# Fitting an antibody Fv to an ABM domain protein

The starting design is an antibody Fv modelled against the helices and neighbouring loops of an ABM domain-containing protein from Alphaproteobacteria.

Target: MKKLSIIRFKPKPEHYGEFVKSLKHFISLPDRKGIVDSFIMTKDEEVFSIVVRHADQLESDSKQGVEYLNTVRHMLQEYNEIDRHTIPLTGDLVE

Starting design: VH: QVQLVESGGGVVQPGGSLRLSCAASGFTFSDYSMHWVRQVPGKGLEWVAIISAEGDITYYADSVQGRFTISRDNSKKTLFLRMNSLRAEDTAVYYCAKILDEGKGGFYWGQGTLVTVSS VL: DIQMTQSPSTLSASVGDRVTITCRASQGIQKMLAWYQQKPGKAPKLLIYKASSLESGVPSRFSGSGSGTEFTLTITSLQPEDFATYYCQQYYDSYTFGQGTKVEIK

Predicted structure:
């Protein structure tokens, strides 16, 4: 079974190039097993990380994602007090 | 008044090494990612490397990957670039650069230091 | 890497002229573009950020426009101190620079 995640970020303009480069590096890390596909999309100064992965890797990948997020929070604007620096959405992939 | 002062440039033979330094003042150094950018005399600009504010994340241009090391000492407000296995094409003026804050983007630049790689 | 192509490479102009320099990105970069002025022996100086925002202390005769892949820098009345080389730079995905446009006195 495959899961699809969409992770939204809103980088600070002064950190934008640095953030996109860091995200590209993170999604290319060789120890991220179970990744089927990965994409980066931008719209209205937001950056969207889109990942398709096997469901049995979701917990491990999510933990790695939180660790990554903590290293880049200073580059990001907050959406609000609850979501803070990212808005995630994960669901089942319809094939 | 942001000031960035580079030093350590000079003449070195191919295959040699140099360490550049950049002394920073006029801002909270530890809050900012720092960069090196180089310019071949009479030619264009090339971004070289970035180091995160905490110093734990670094990225390099492909042209220098594996040969150059960016580092920083936040207590001394100093940025470094160690250059190994230097080649003739590394000859350039090397600039220390700081990102602008306040939602702007772009760089503030130091005065530069010349590195010449020559036999 | 995102390639930045400036045109023209060299431009001859007189004081008082309107000067336009273009910069094209190999892919969309939204408005993550900066313009710099560089005089011989000096470091580049920021003129425009976010494609069209004027940096503090930069004369209002400088303006920037564009989004996506096509950008322009305009000087509406060239002054003697504006003879310099101008660079565009994207900061959308890492950093790359145009090859420069030298503005020379005619």
């Amino acid at each position: 079974m495959k899961k699809l995640s969409i992770i939204r970020f809103k980088p600070k303009p002064e950190h934008y190039g640095e953030f996109v480069k860091s995200l590209k590096h993170f999604i290319s890390l060789p120890d991220r097993k179970g990744i089927v596909d990965s994409f980066i999309m931008t719209k209205d100064e937001e950056v969207f990380s889109i990942v398709v992965r096997h469901a049995d890797q979701l917990e491990s990948d999510s933990k790695q994602g939180v660790e990554y997020l903590n290293t880049v929070r200073h580059m990001l604007q907050e959406y609000n007090e609850i979501d803070r620096h990212t808005i995630p959405l994960t669901g089942d992939l319809v094939e | 008044q942001v000031q960035l002062v580079e030093s350590g440039g000079g003449v070195v033979q191919p295959g040699g090494s140099l360490r550049l330094s950049c002394a920073a003042s006029g801002f909270t150094f530890s809050d900012y990612s720092m960069h090196w950018v180089r310019q071949v005399p009479g030619k264009g600009l090339e971004w070289v490397a970035i180091i995160s504010a905490e110093g734990d994340i670094t990225y390099y241009a492909d042209s220098v990957q594996g040969r150059f090391t960016i580092s920083r000492d936040n207590s001394k407000k100093t940025l470094f670039l160690r250059m190994n296995s230097l080649r003739a094409e590394d000859t350039a003026v090397y600039y220390c650069a700081k990102i602008l804050d306040e939602g702007k983007g772009g760089f503030y630049w130091g005065q530069g230091t010349l590195v010449t790689v020559s036999s | 890497d995102i390639q930045m192509t400036q045109s023209p490479s060299t431009l001859s102009a007189s004081v008082g002229d309107r000067v336009t320099i273009t910069c094209r990105a190999s892919q969309g970069i939204q408005k993550m573009l900066a313009w710099y002025q560089q005089k011989p022996g000096k470091a580049p100086k920021l003129l425009i950020y976010k494609a069209s925002s004027l940096e503090s202390g930069v004369p209002s005769r400088f303006s920037g426009s564009g989004s996506g892949t096509e950008f322009t820098l305009t000087i509406t009345s060239l002054q003697p101190e504006d003879f310099a080389t101008y660079y565009c730079q994207q900061y959308y995905d890492s950093y790359t620079f145009g090859q420069g446009t030298k503005v020379e006195i005619k």

All structures and binding outcomes here are computed predictions, not measurements. Numbering runs sequentially along each chain. Binder residues carry VH or VL, and unprefixed residues belong to the target.

VL grips Tyr16, Gly17 and Thr42, flanked by salt bridges to Lys24 and Glu45. VH meets Glu14, His15 and the helix face running from Glu18 to His25.

## 1. VL Met32→Gln/Tyr91→Arg

If these were the only changes, would predicted binding match the starting design's?

Result: No, it would fall sharply.

VL Met32 packs against Tyr16 and Glu45, while VL Tyr91 bonds to Gly17 backbone to backbone. The variant has no reliable pose, and either change could be responsible.

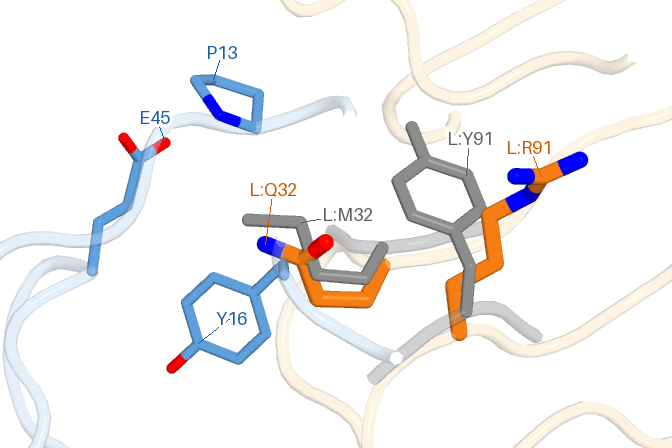
VL Met32→Gln/Tyr91→Arg laid onto the earlier pose, with old side chains gray, new ones orange, and target Pro13, Tyr16 and Glu45 blue. Dashes in these pictures mark polar contacts in a single prediction; only those that persist from model to model count as bonds in the text.

## 2. VL Gln30→Asp/Tyr92→Leu

Where does this variant stand against the starting design?

Result: Behind it in predicted binding.

Both original residues hydrogen-bond to Thr42. The new pose is uncertain, but leucine cannot make that bond, and aspartate may repel Glu45.

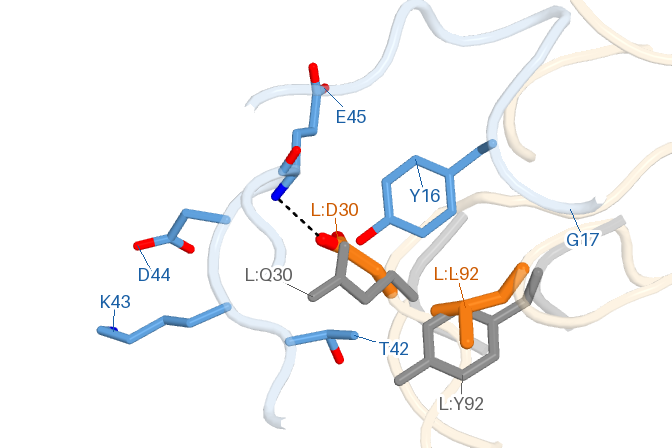
VL Gln30→Asp/Tyr92→Leu beside target Tyr16, Thr42 and Glu45.

## 3. VH Leu100→Met/VL Gln30→Arg

Does this pair leave affinity intact?

Result: No, predicted affinity drops.

VH Leu100 only grazes Glu14, whereas VL Gln30 bonds to Thr42 and the Glu45 backbone. The VL position seemingly has more to lose, though no dependable pose confirms this.

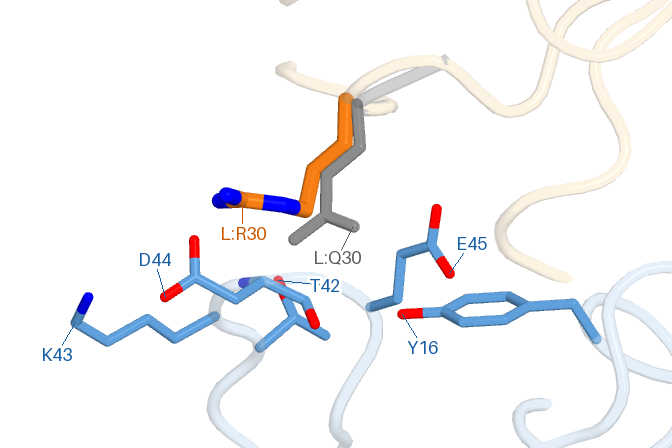
VL Gln30→Arg near target Thr42, Asp44 and Glu45.

## 4. VL Met32→Phe

Is this variant an improvement?

Result: Yes, a predicted improvement, and it becomes the current lead.

Phenylalanine keeps methionine's contacts with Tyr16 and Glu45 and adds Pro13. The broad ring probably covers this patch better, outweighing a lost hydrogen bond between VH Ser33 and Glu18.

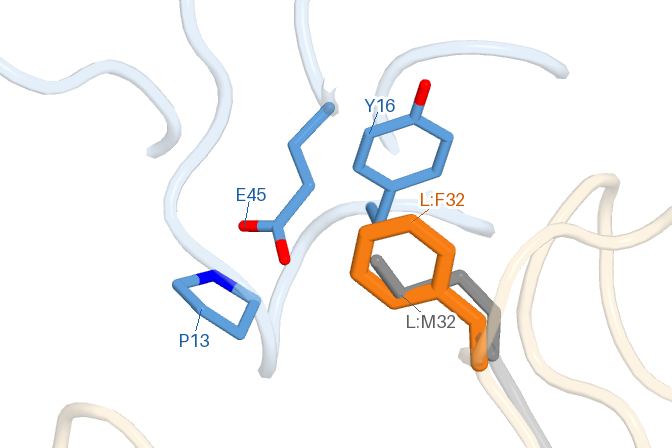
VL Met32→Phe with target Pro13, Tyr16 and Glu45.

## 5. VL Tyr92→Met

How does this variant bind compared with the current lead?

Result: Far more weakly, as modelled.

Tyrosine lies against Tyr16 and Thr42 and hydrogen-bonds to the latter. Methionine has neither ring nor hydroxyl, which may explain why the variant cannot be placed confidently.

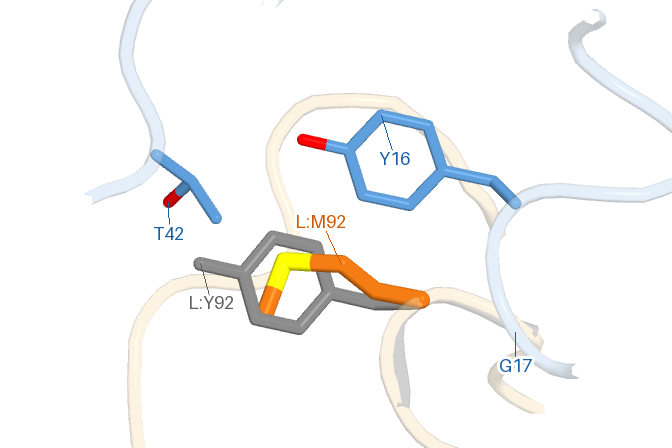
VL Tyr92→Met beside target Tyr16, Gly17 and Thr42.

## 6. VH Gly103→Lys

Tighter or looser after this change?

Result: Looser, by prediction.

Glycine's backbone hydrogen bond to Glu14 gives way to lysine packing against Pro13. That bond may need a loop shape that glycine adopts more easily.

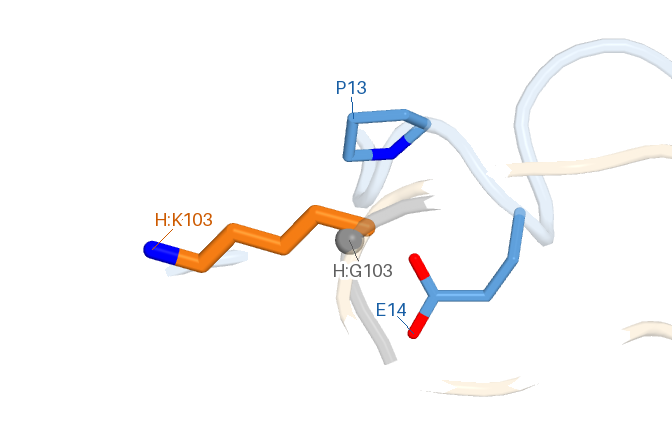
VH Gly103→Lys near target Pro13 and Glu14.

## 7. VL Asp93→Thr

With only this difference, would binding stay the same?

Result: No, it is predicted to weaken greatly.

Aspartate touches Val20 and forms a salt bridge with Lys24. Neutral threonine cannot pair charges, a likely cause, although its pose is unresolved.

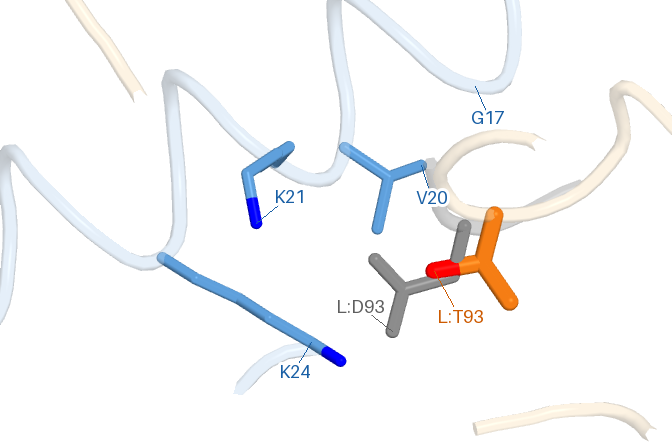
VL Asp93→Thr with target Val20, Lys21 and Lys24.

## 8. VH Ile99→Leu/VL Phe32→Ile

Where does this pair stand relative to the current lead?

Result: Far behind in computed binding.

VH Ile99 rests on Glu14 and His15, and VL Phe32 on Pro13, Tyr16 and Glu45. Both replacements remain hydrophobic, yet no trustworthy pose emerges, suggesting that shape matters at one or both sites.

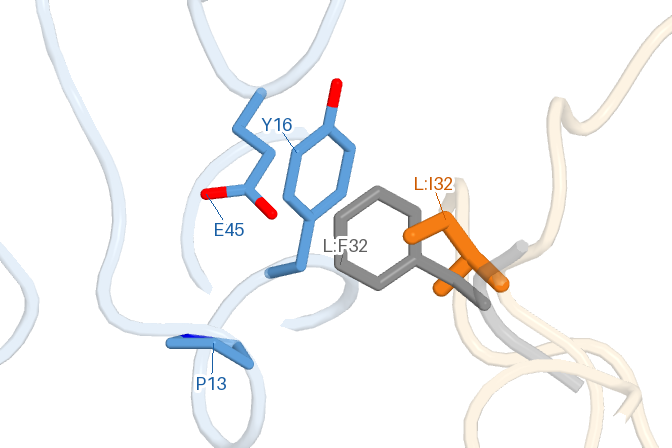
VL Phe32→Ile beside target Pro13, Tyr16 and Glu45.

## 9. VL Asp93→Leu/Tyr95→Asn

Is affinity preserved through these changes?

Result: No, predicted affinity drops steeply.

Leucine removes the charge that pairs with Lys24, and asparagine may be too short for tyrosine's bond to the Glu18 backbone. The pose is uncertain, but variant 7 suggests the first loss could suffice.

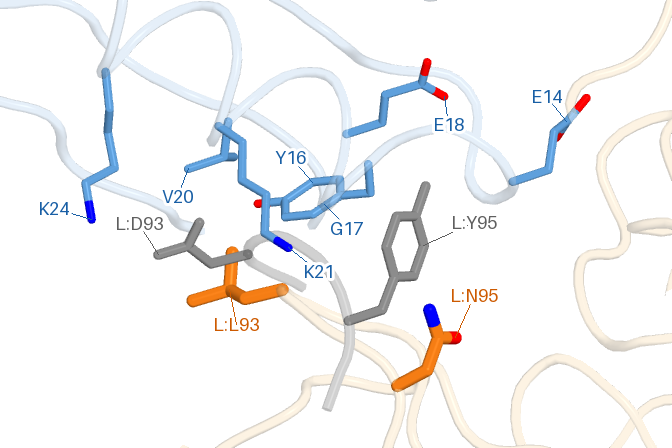
VL Asp93→Leu/Tyr95→Asn near target Glu18, Val20 and Lys24.

## 10. VH Ser33→Asp/Asp101→Arg

Does this variant improve on the current lead?

Result: Yes, predicted binding improves, and both changes carry forward.

Both original residues make only glancing contact. VH Asp33 now packs against and hydrogen-bonds to His15, despite Glu18's like charge nearby. VH Arg101 lies against Glu14, where a positive charge plausibly suits better. Their contributions cannot be separated.

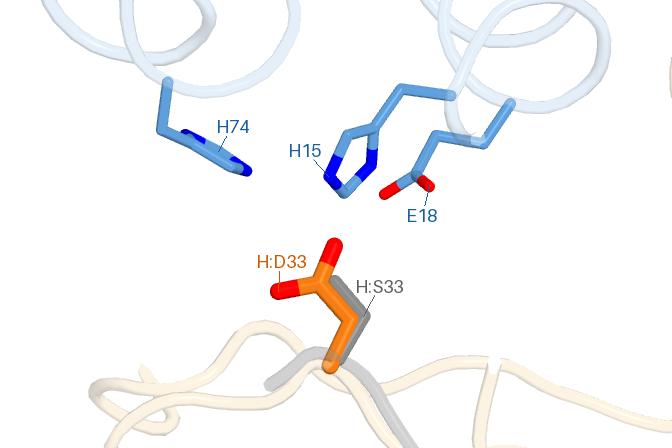
VH Ser33→Asp with target His15, Glu18 and His74.

## 11. VH Ser52→Lys/VL Glu55→Gln

How does binding compare with the current lead's?

Result: It is predicted to be much weaker.

Neither original residue contacts the target steadily, and the variant lacks a reliable pose, so contacts do not explain this loss.

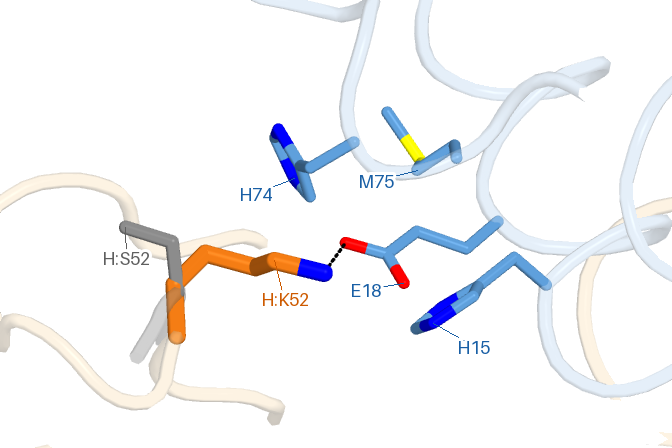
VH Ser52→Lys near target His15, Glu18, His74 and Met75.

## 12. VH Tyr59→Phe/VL Gln30→Arg

Tighter or looser with this pair?

Result: Looser, as computed.

VH Phe59 keeps Lys21 and Ser22 and adds His25. VL Arg30 trades glutamine's bond to the Glu45 backbone for a salt bridge and hydrogen bond with Asp44. Meanwhile, Glu45 loses its VL Lys50 salt bridge and VL Phe32 packing, and Lys21 its bond to the VH Tyr60 backbone. These losses apparently outweigh the gains.

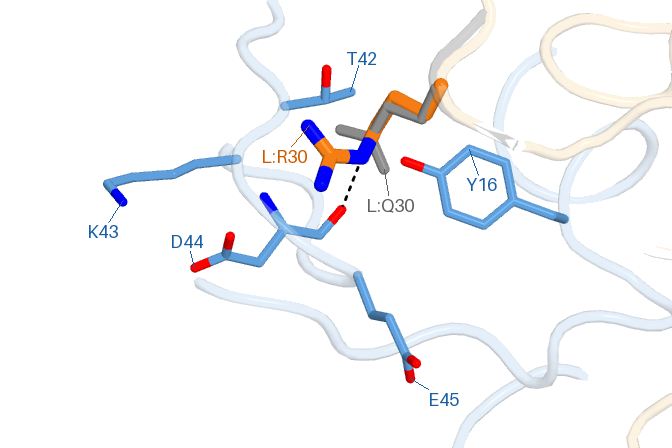
VL Gln30→Arg beside target Thr42, Asp44 and Glu45.

## 13. VL Gln30→Trp/Phe32→Tyr

Would binding stay the same with just these changes?

Result: No, modelled binding would fall sharply.

Both original residues contact Glu45, and VL Phe32 also covers Pro13 and Tyr16. The larger replacements may crowd this corner, though there is no firm pose to check.

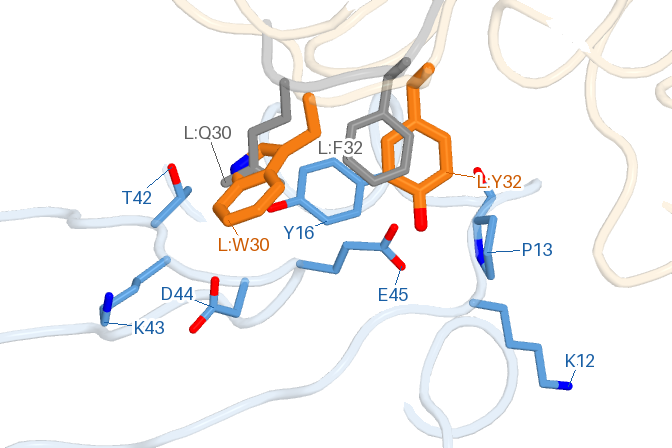
VL Gln30→Trp/Phe32→Tyr laid onto the earlier pose, with target Pro13, Tyr16 and Glu45.

## 14. VH Ile57→Val

Where does this variant stand?

Result: About level in predicted binding, so the current lead stays.

One carbon shorter, valine only brushes Thr71, against which isoleucine packs. That contact seems to contribute little.

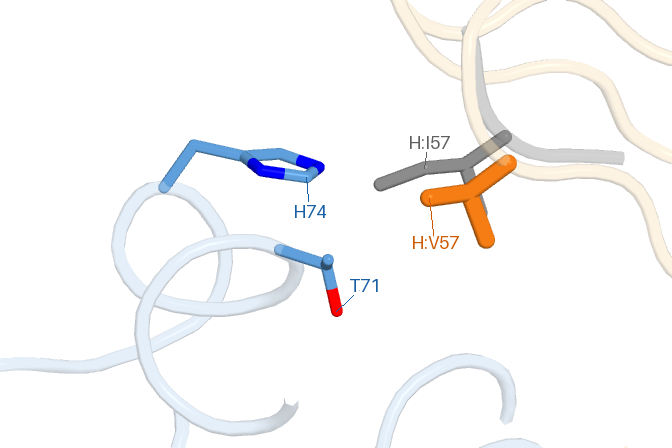
VH Ile57→Val near target Thr71 and His74.

## 15. VH Ser52→Phe

Does this change leave affinity as it is?

Result: No, predicted affinity rises, giving a new lead.

Serine has no steady contact, but phenylalanine reaches His74 and Met75, probably burying more surface. VH Asp33 also gains a hydrogen bond to His74, while the VH Tyr60 backbone loses its bond to Lys21.

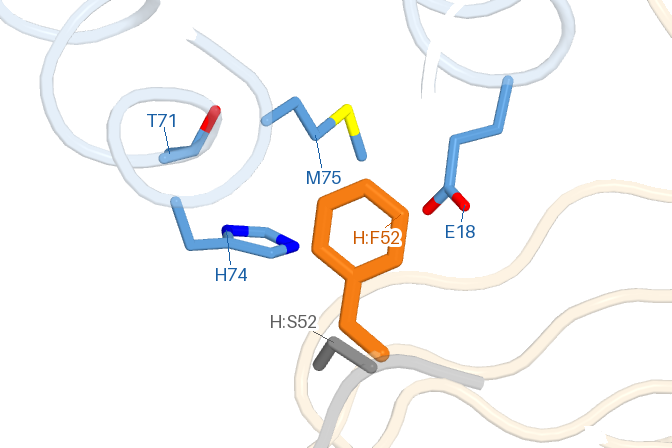
VH Ser52→Phe with target Thr71, His74 and Met75.

## 16. VH Glu54→Pro/VL Tyr95→Phe

Is this pair an improvement?

Result: Yes, a predicted improvement, and both changes are kept.

VL Phe95 packs against Glu18, which tyrosine only skims in the preceding lead, and VH His35 gains packing and a hydrogen bond there. Removing the hydroxyl may let Glu18 settle. VH position 54 has no steady contact either way, but could help indirectly.

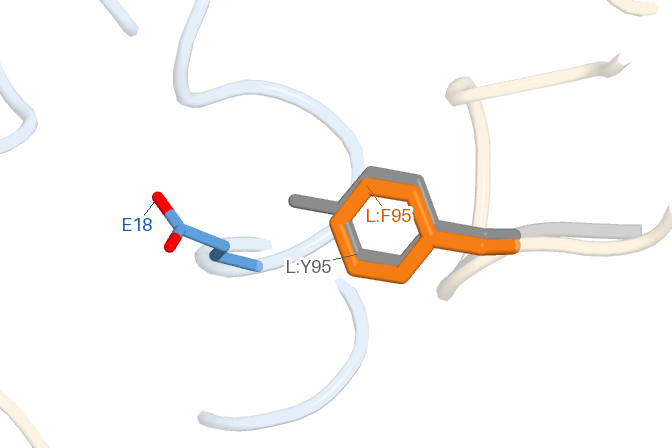
VL Tyr95→Phe beside target Glu18.

## 17. VH Ile99→Arg/VL Phe32→Lys

How does this variant bind relative to the current lead?

Result: Far more weakly, by prediction.

The original residues pack against Glu14 and His15, and Pro13, Tyr16 and Glu45, respectively. No convincing pose emerges, suggesting that positive charge cannot replace this packing, even beside glutamates.

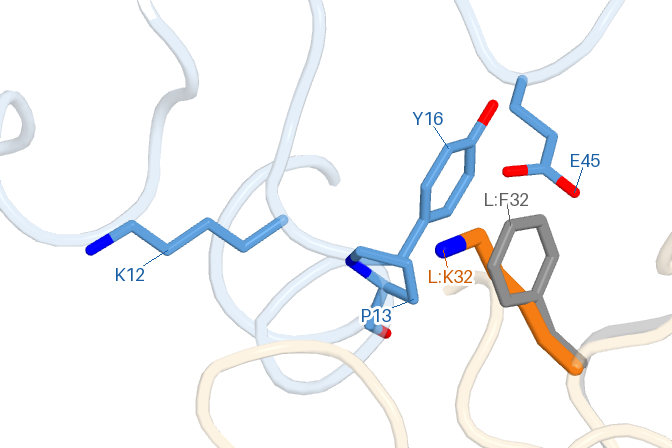
VL Phe32→Lys laid onto the earlier pose, with target Lys12, Pro13, Tyr16 and Glu45.

## 18. VL Tyr92→Asp

Tighter or looser after this change?

Result: Looser, as modelled.

Aspartate still touches Tyr16 but loses tyrosine's packing and hydrogen bond with Thr42. VL Gln30 also switches a bond from Thr42 to Tyr16. Releasing Thr42 is the likely cost.

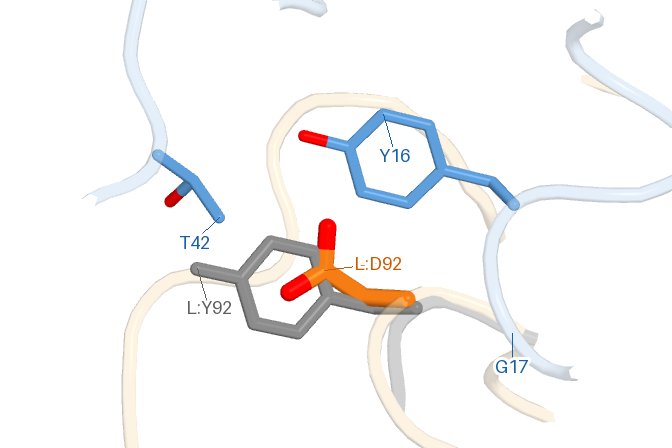
VL Tyr92→Asp near target Tyr16, Gly17 and Thr42.

## The final design

Variant 16 is the best overall, with a confidently modelled interface and far better predicted binding than the start. It carries VH Ser33→Asp/Ser52→Phe/Glu54→Pro/Asp101→Arg and VL Met32→Phe/Tyr95→Phe.

Final design: VH: QVQLVESGGGVVQPGGSLRLSCAASGFTFSDYDMHWVRQVPGKGLEWVAIIFAPGDITYYADSVQGRFTISRDNSKKTLFLRMNSLRAEDTAVYYCAKILREGKGGFYWGQGTLVTVSS VL: DIQMTQSPSTLSASVGDRVTITCRASQGIQKFLAWYQQKPGKAPKLLIYKASSLESGVPSRFSGSGSGTEFTLTITSLQPEDFATYYCQQYYDSFTFGQGTKVEIK

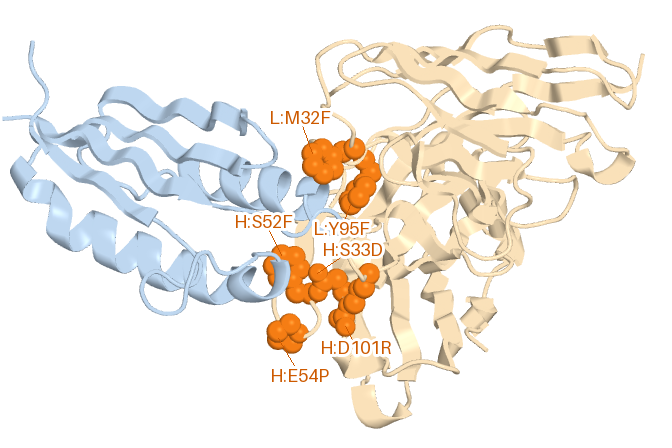
The final complex, with the target pale blue, the binder pale orange and changed side chains as orange spheres.

## What this target wants

The predictions favor phenylalanine at VL 32, against Pro13, Tyr16 and Glu45, and at VH 52, against His74 and Met75. Each helps as a single change. They also favor keeping VL Tyr92's ring and hydroxyl for Tyr16 and Thr42, VL Asp93's negative charge for Lys24, and VH Gly103 for its backbone bond to Glu14.

Evidence from pairs is less specific. It supports VH Asp33 with VH Arg101, VH Pro54 with VL Phe95, and retaining polar VL Gln30 and hydrophobic VH Ile99.

The predictions argue against giving up the bonds to Thr42 and Lys24, enlarging VL 30 and 32 together, or swapping packing residues for positive charges simply because the target has acidic residues nearby.